Scientist: The target is an IrrE N-terminal-like domain-containing protein from Streptomyces.

Target sequence: MNAYDPEAEIDAIGVPICYLPLRDSLAAWDAERRKVYCSEGLGPIHKRCALAHELAHIALGDHRCAYGGTTNVATFAQERTAELWAARRLISVVELAIAYDSGLPDSILARQLGVTPRIYRARLIAEKEDEQRWLGP

Starting minibinder: MKEVIEAYKEYLGIELDEEYEKSLIEVIKKNAKEFSEKNPDIPKDNVDEIAVVYALREIKEKLEQ

All structures and binding outcomes here are computed, not measured.

Scientist: The first trial is Y54T, in the binder's third helix. For binding, is it an upgrade or a downgrade?

Colleague: A predicted downgrade. Y54 hydrogen-bonds to target E131 and lies against both E131 and W134. The shorter threonine reaches only W134, and binder Y11 also loses contact with target A97. The starting design remains the template, meaning the best so far, on which each replacement is made.

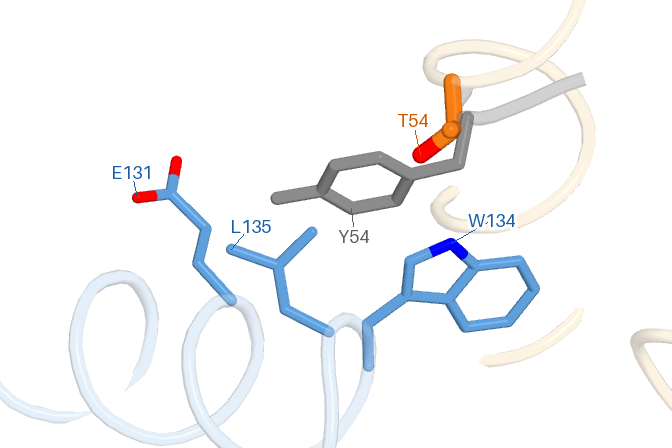
Y54T near E131, W134 and L135, with the old side chain gray, the new one orange and target residues blue. Here and below, any dashes link polar atoms that lie close in one sampled model; the description keeps to bonds found in a majority of the models.

Scientist: Is binding preserved with N46E, in the same helix?

Colleague: No, it's predicted to fall sharply. The small, neutral N46 rests against target R88. Glutamate might seem a natural partner for arginine, but the variant has no reliable docked position, so there are no new contacts to interpret. Its extra length or its charge may fit poorly here.

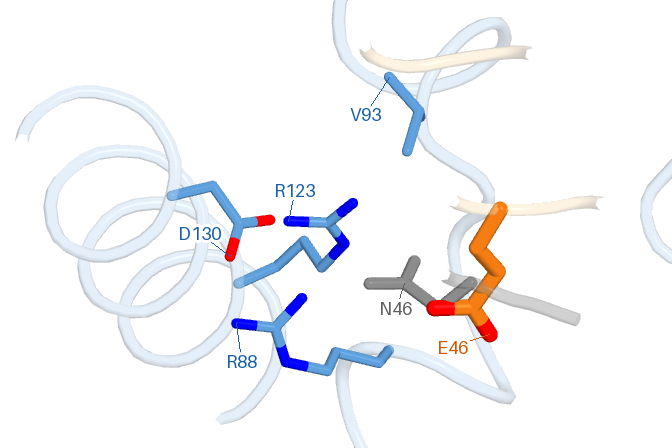
N46E with target R88, V93, R123 and D130.

Scientist: Rank D41N, in the loop before that helix, against the template. Which binds more strongly?

Colleague: The template, by a wide predicted margin. D41 forms a salt bridge with target R133. Asparagine has a similar shape but no charge, and it sits against target L60 instead. Binder I42 loses R133 too, which suggests a local shift, though these changes may not explain the whole drop.

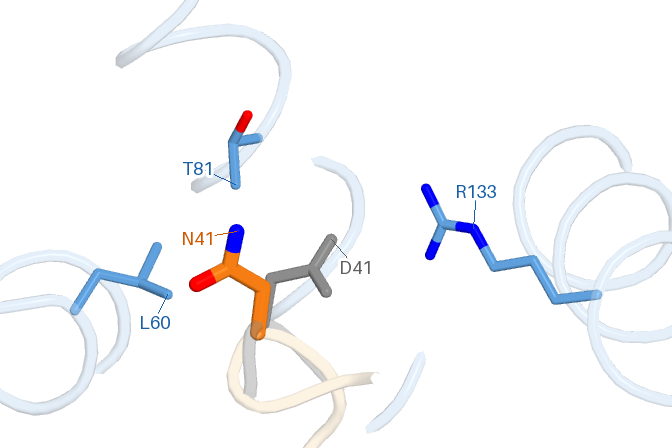
D41N with target L60, T81 and R133.

Scientist: Does I42V, next along the loop, make the binder stick better?

Colleague: No, it makes predicted binding worse. I42 touches target R88 and R133, whereas valine, one carbon smaller, keeps only R88. Arginine has a hydrocarbon stem that a nonpolar side chain can lean on, and isoleucine's extra reach probably lets it use both.

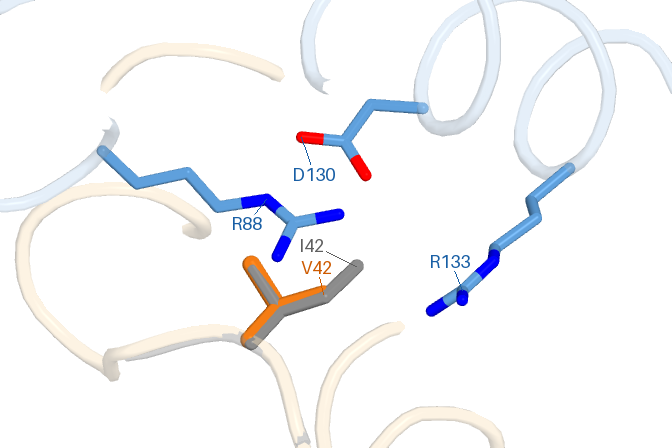
I42V with target R88, D130 and R133.

Scientist: What's the verdict on Y11H, in the first helix: tighter, looser or the same?

Colleague: Looser, by prediction. Y11 covers target A97, I98 and D101 and hydrogen-bonds to D101. Histidine keeps that bond and I98 but lets go of A97. Elsewhere, binder I42 gains target D130, and binder E49 trades packing against target S92 for hydrogen bonds to S92 and the V94 backbone. Those gains apparently don't make up for the smaller ring's reduced cover.

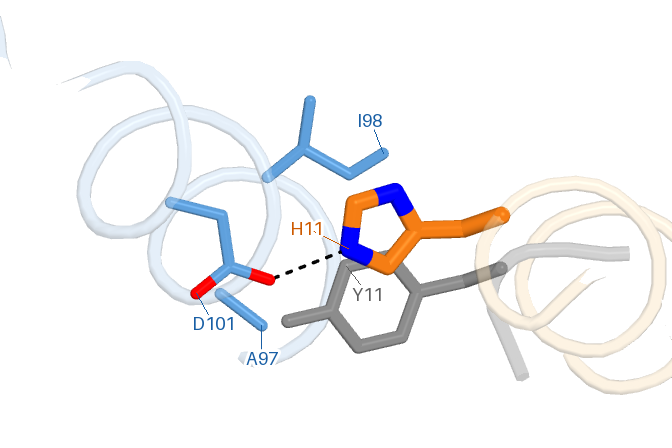
Y11H with target A97, I98 and D101.

Scientist: Would F35Y, in the second helix, make binding worse or better?

Colleague: Worse, in the prediction. F35 lies against target R133 and W134. Tyrosine keeps both and adds a hydrogen bond to the backbone of target D130, so the contacts don't explain the decline. One possibility is that moving the hydroxyl out of water costs more than its bond returns.

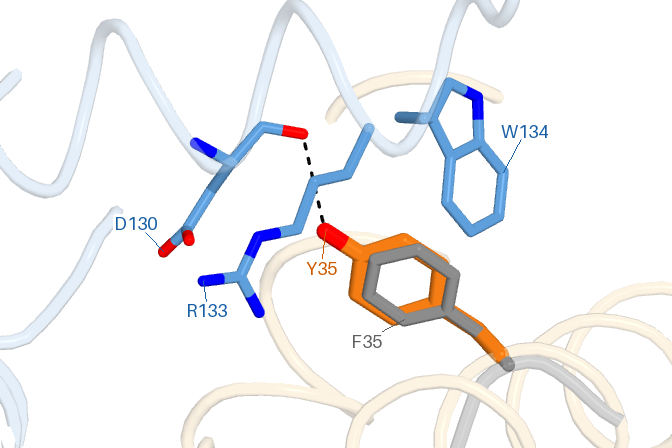
F35Y with target D130, R133 and W134.

Scientist: Is N46Y an upgrade or a downgrade?

Colleague: Neither; it's a predicted sideways move. Tyrosine keeps asparagine's contact with target R88, extends to V93, R123 and D130, and hydrogen-bonds to D130. Meanwhile, binder D45 loses its salt bridge to target R89, binder I50 loses D130, and binder Y54 loses its bond to target E131. Gains and losses seem to cancel, and the template keeps N46.

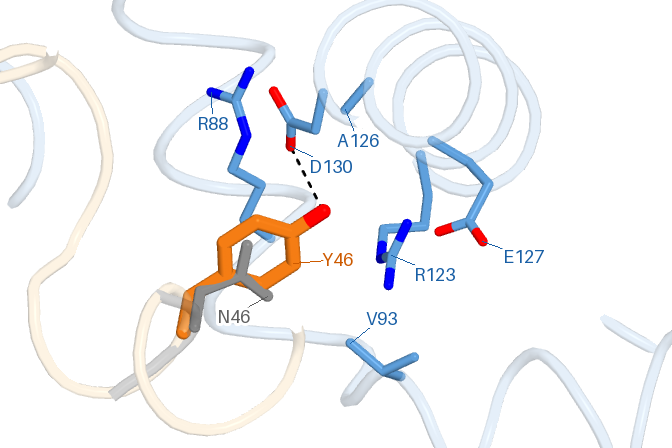
N46Y with target R88, V93, R123 and D130.

Scientist: Does binding hold up with N46Q?

Colleague: No, it's predicted to be greatly reduced. Glutamine still touches target R88 and adds a hydrogen bond to its backbone. However, binder P43 comes away from target R88 and R89, and binder Y54 loses its bond to target E131. The longer amide may unsettle its neighbors, although size alone can't be the problem, since tyrosine is tolerated.

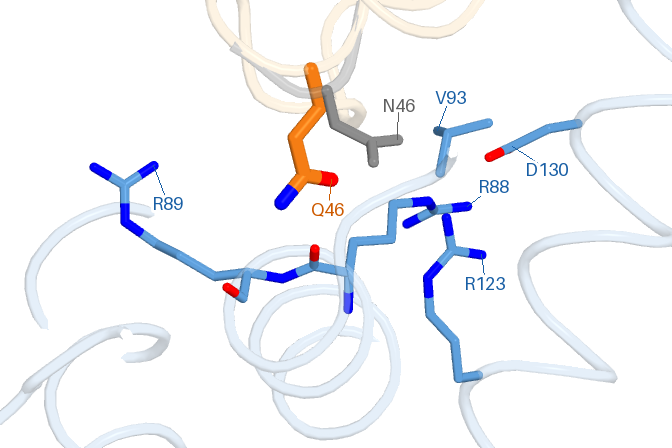
N46Q with target R88, R89, V93 and D130.

Scientist: Which binds more strongly, D41I or the template?

Colleague: The template is predicted to. Isoleucine gives up the salt bridge to target R133 and settles against target T81. Binder N39 loses its hydrogen bond to R133, and binder I42 exchanges R133 for target D130. As with asparagine, the loop's hold on R133 loosens, yet the penalty is smaller, so lost charge is unlikely to be the whole story.

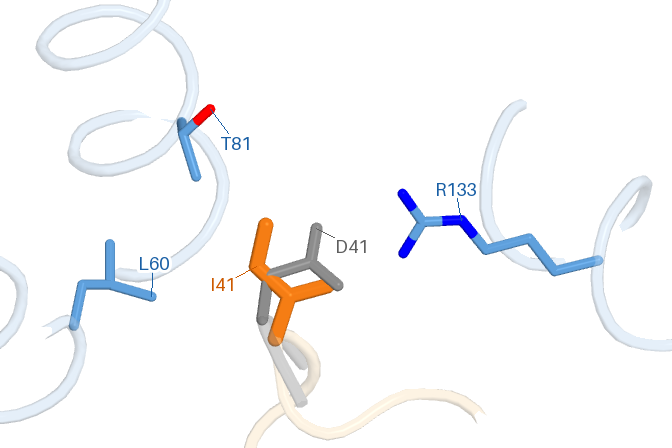
D41I with target L60, T81 and R133.

Scientist: Does E49F, in the third helix, improve the binder's grip?

Colleague: No, predicted binding gets much worse. E49 fits against target S92 and V93 and hydrogen-bonds to the V93 backbone. With phenylalanine, no dependable binding arrangement emerges. A bulky ring can't make that bond, and this exposed stretch of backbone probably needs a polar partner.

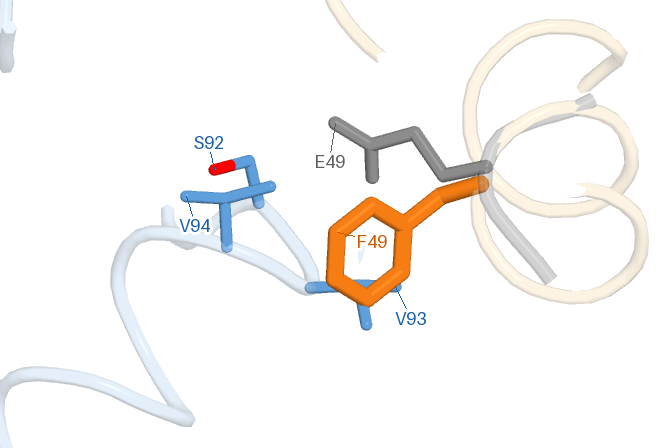
E49F laid onto the earlier design's pose, with target S92, V93 and V94.

Scientist: And Y11K: tighter, looser or the same?

Colleague: About the same, as modelled, so Y11 stays. Lysine keeps tyrosine's contacts with target A97 and I98, and forms a salt bridge to D101 in place of the hydrogen bond. Considering histidine too, the position seems to need enough nonpolar reach to cover A97 and I98, plus a polar tip. A ring appears optional.

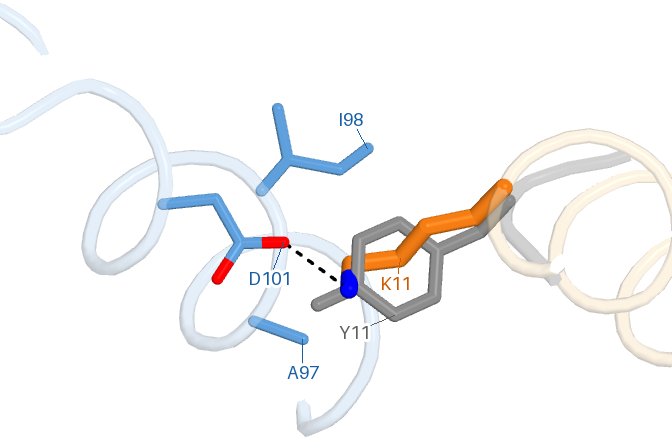
Y11K with target A97, I98 and D101.

Scientist: Would P43G, in the loop, leave the binder better or worse off?

Colleague: Neither, in predicted binding. P43 nestles against target W85, R88 and R89, while glycine only grazes W85. Binder E49 and Y54 also lose their hydrogen bonds to target V93 and E131. The contacts don't explain why so much loss is tolerated, but none of these interactions looks indispensable. The template keeps proline.

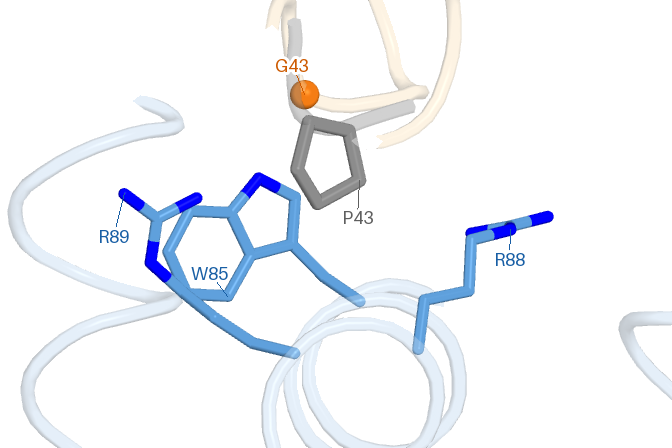
P43G with target W85, R88 and R89.

Scientist: Is N46D a step up or down?

Colleague: A large predicted step down. Aspartate keeps the contact with target R88 and adds a salt bridge to it, and binder R57 gains one with target E127. But binder I42 and P43 both lose R88, and binder N39 loses its bond to target R133. The new pairing may come at the loop's expense. Both acids do badly here, but so does neutral glutamine, so precise fit probably matters as well as charge.

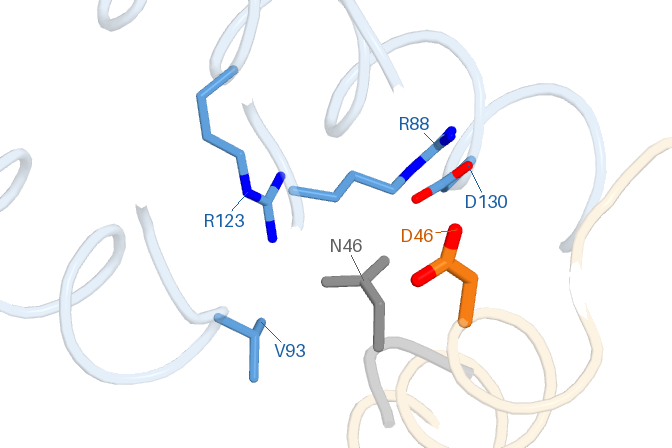
N46D with target R88, V93, R123 and D130.

Scientist: Is binding preserved with I59A, late in the third helix?

Colleague: Preserved and improved, the prediction says, so this variant becomes the template. Neither isoleucine nor alanine makes lasting contact with the target, so the interface offers no explanation. Alanine favors helices, and the smaller side chain may change how the binder's own helices settle, but that's an inference.

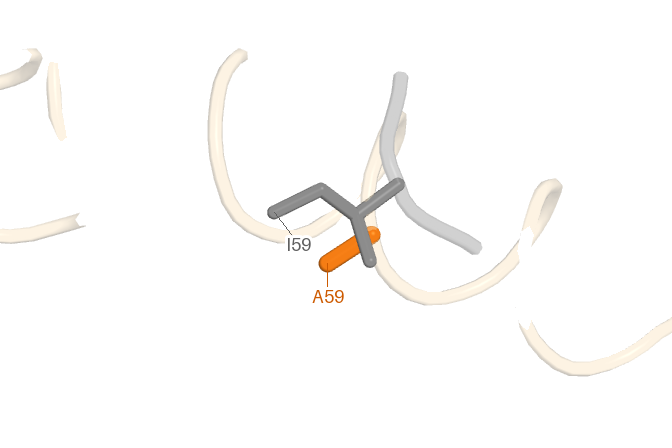
I59A, with no target residue close enough to be drawn.

Scientist: How does V4I, in the first helix, rank against this template?

Colleague: Their predicted binding looks equivalent. V4 only brushes target V94, and isoleucine makes no consistent target contact despite its extra carbon. The position seems too peripheral for such a modest change to matter, and V4 stays.

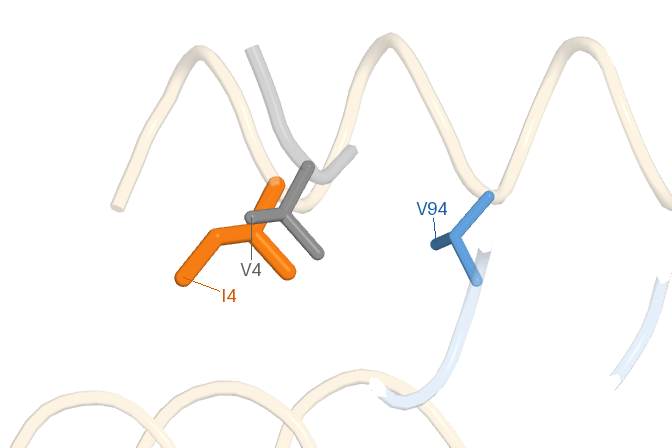
V4I with target V94.

Scientist: Does V53A, in the third helix, make the binder stick better?

Colleague: Yes, it improves predicted binding, and it joins I59A in the template. V53 presses against target V93, whereas alanine just skims it, and binder Y11 gains contact with target V94. Removing bulk may let the binder seat more comfortably over these valines. Alanine's preference for helices could also help.

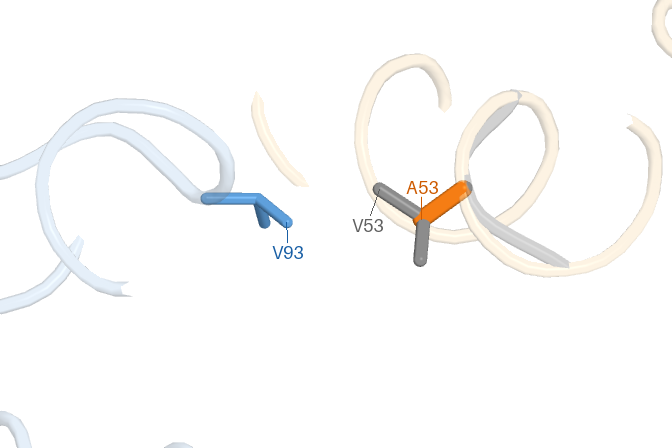
V53A with target V93.

Scientist: What's your verdict on D41M?

Colleague: The same predicted binding, so D41 stays. Methionine makes only glancing contact with target L60, T81, W85, R88 and R133. The salt bridge goes, and binder N39 and I42 lose R133, much as with isoleucine. That bridge therefore isn't essential, at least on this template. Methionine's flexibility may help, but the template has also changed since the asparagine and isoleucine trials, which clouds the comparison.

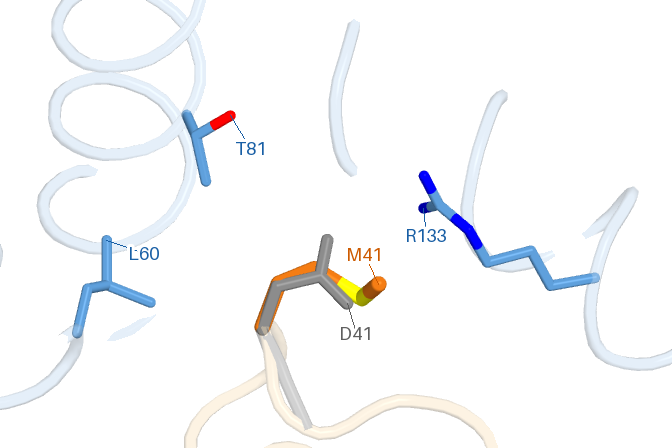
D41M with target L60, T81 and R133.

Scientist: Would I50G, in the third helix, make binding worse or better?

Colleague: Worse, as computed. I50 lies against target D130 and W134, while glycine only brushes V93 and W134. Binder N31 loses W134, binder I42 loses target R133, and binder D41 trades its R133 salt bridge for target L60 and T81. Binder Y54 regains contact with target E131, but that doesn't rescue it. Glycine probably leaves a gap beside the tryptophan and may weaken the helix.

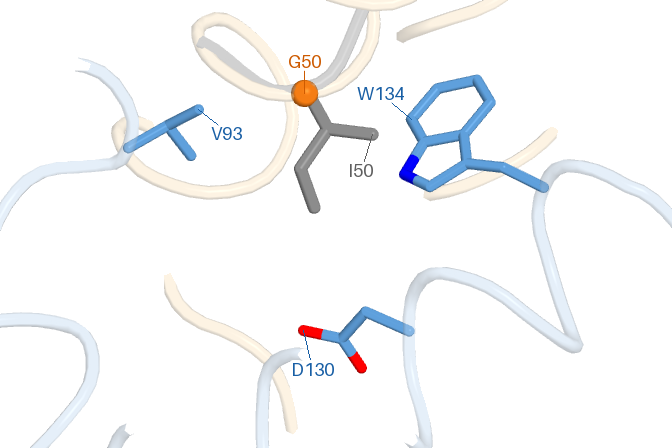
I50G with target V93, D130 and W134.

Scientist: Is A51R, next door, an upgrade or a downgrade?

Colleague: A severe predicted downgrade. A51 sits directly against target W134, and the arginine variant can't be placed on the target with any confidence. A spot that suits a methyl group probably has no room for a long, charged side chain.

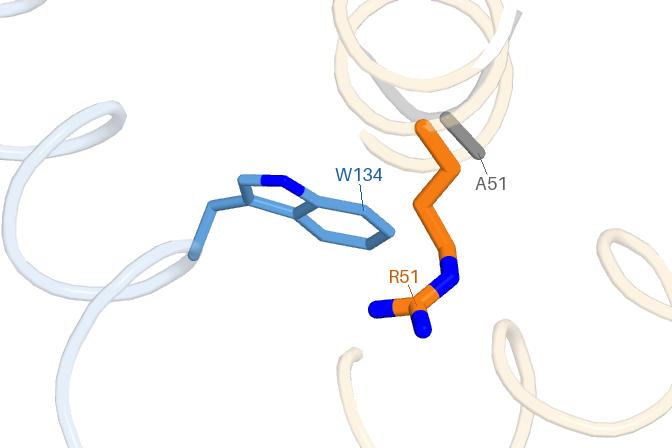
A51R with target W134.

Scientist: Which design is best overall?

Colleague: The one carrying V53A/I59A. It's predicted to bind far better than the starting design, with a confidently modelled interface.

Final sequence: MKEVIEAYKEYLGIELDEEYEKSLIEVIKKNAKEFSEKNPDIPKDNVDEIAVAYALREAKEKLEQ

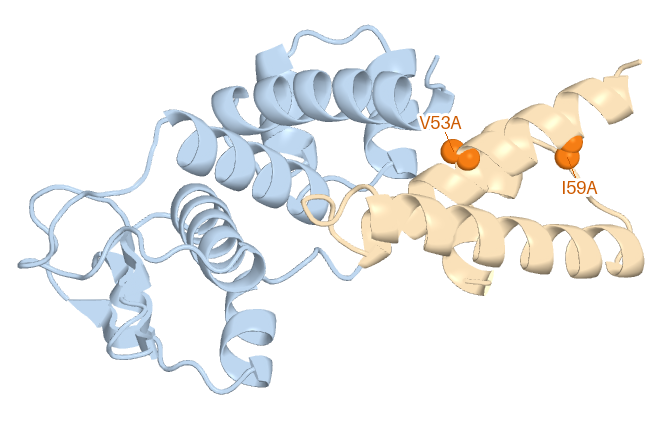
The whole final complex, with the target pale blue, the binder pale orange and the side chains that differ from the start as orange spheres.

Scientist: What does this target want from a binder?

Colleague: The predictions favor close packing around target W134, supplied by binder N31, F35, I50, A51 and Y54. They prefer phenylalanine to tyrosine at 35, a substantial nonpolar side chain at 50 and a small one at 51. Tyrosine beats threonine at 54, though its bond to target E131 is absent from the final design and seems dispensable.

Along the target's stretch from S92 to D101, they favor glutamate at binder 49, facing the backbone, and a long side chain with a polar tip at 11, either tyrosine or lysine. Binder Y8 adds contact with target V94 but goes untested.

Around target R88 and R133, they favor isoleucine at binder 42, asparagine at 46 and aspartate at 41. Tyrosine at 46 and methionine at 41 are tolerated, as is glycine at 43. Both improvements come from trimming third-helix side chains to alanine, at 53 and 59.

The predictions argue against acids or glutamine at 46, asparagine or isoleucine at 41, phenylalanine at 49, glycine at 50 and arginine at 51. They also warn against trusting an added hydrogen bond or salt bridge without checking what happens to the packing around it.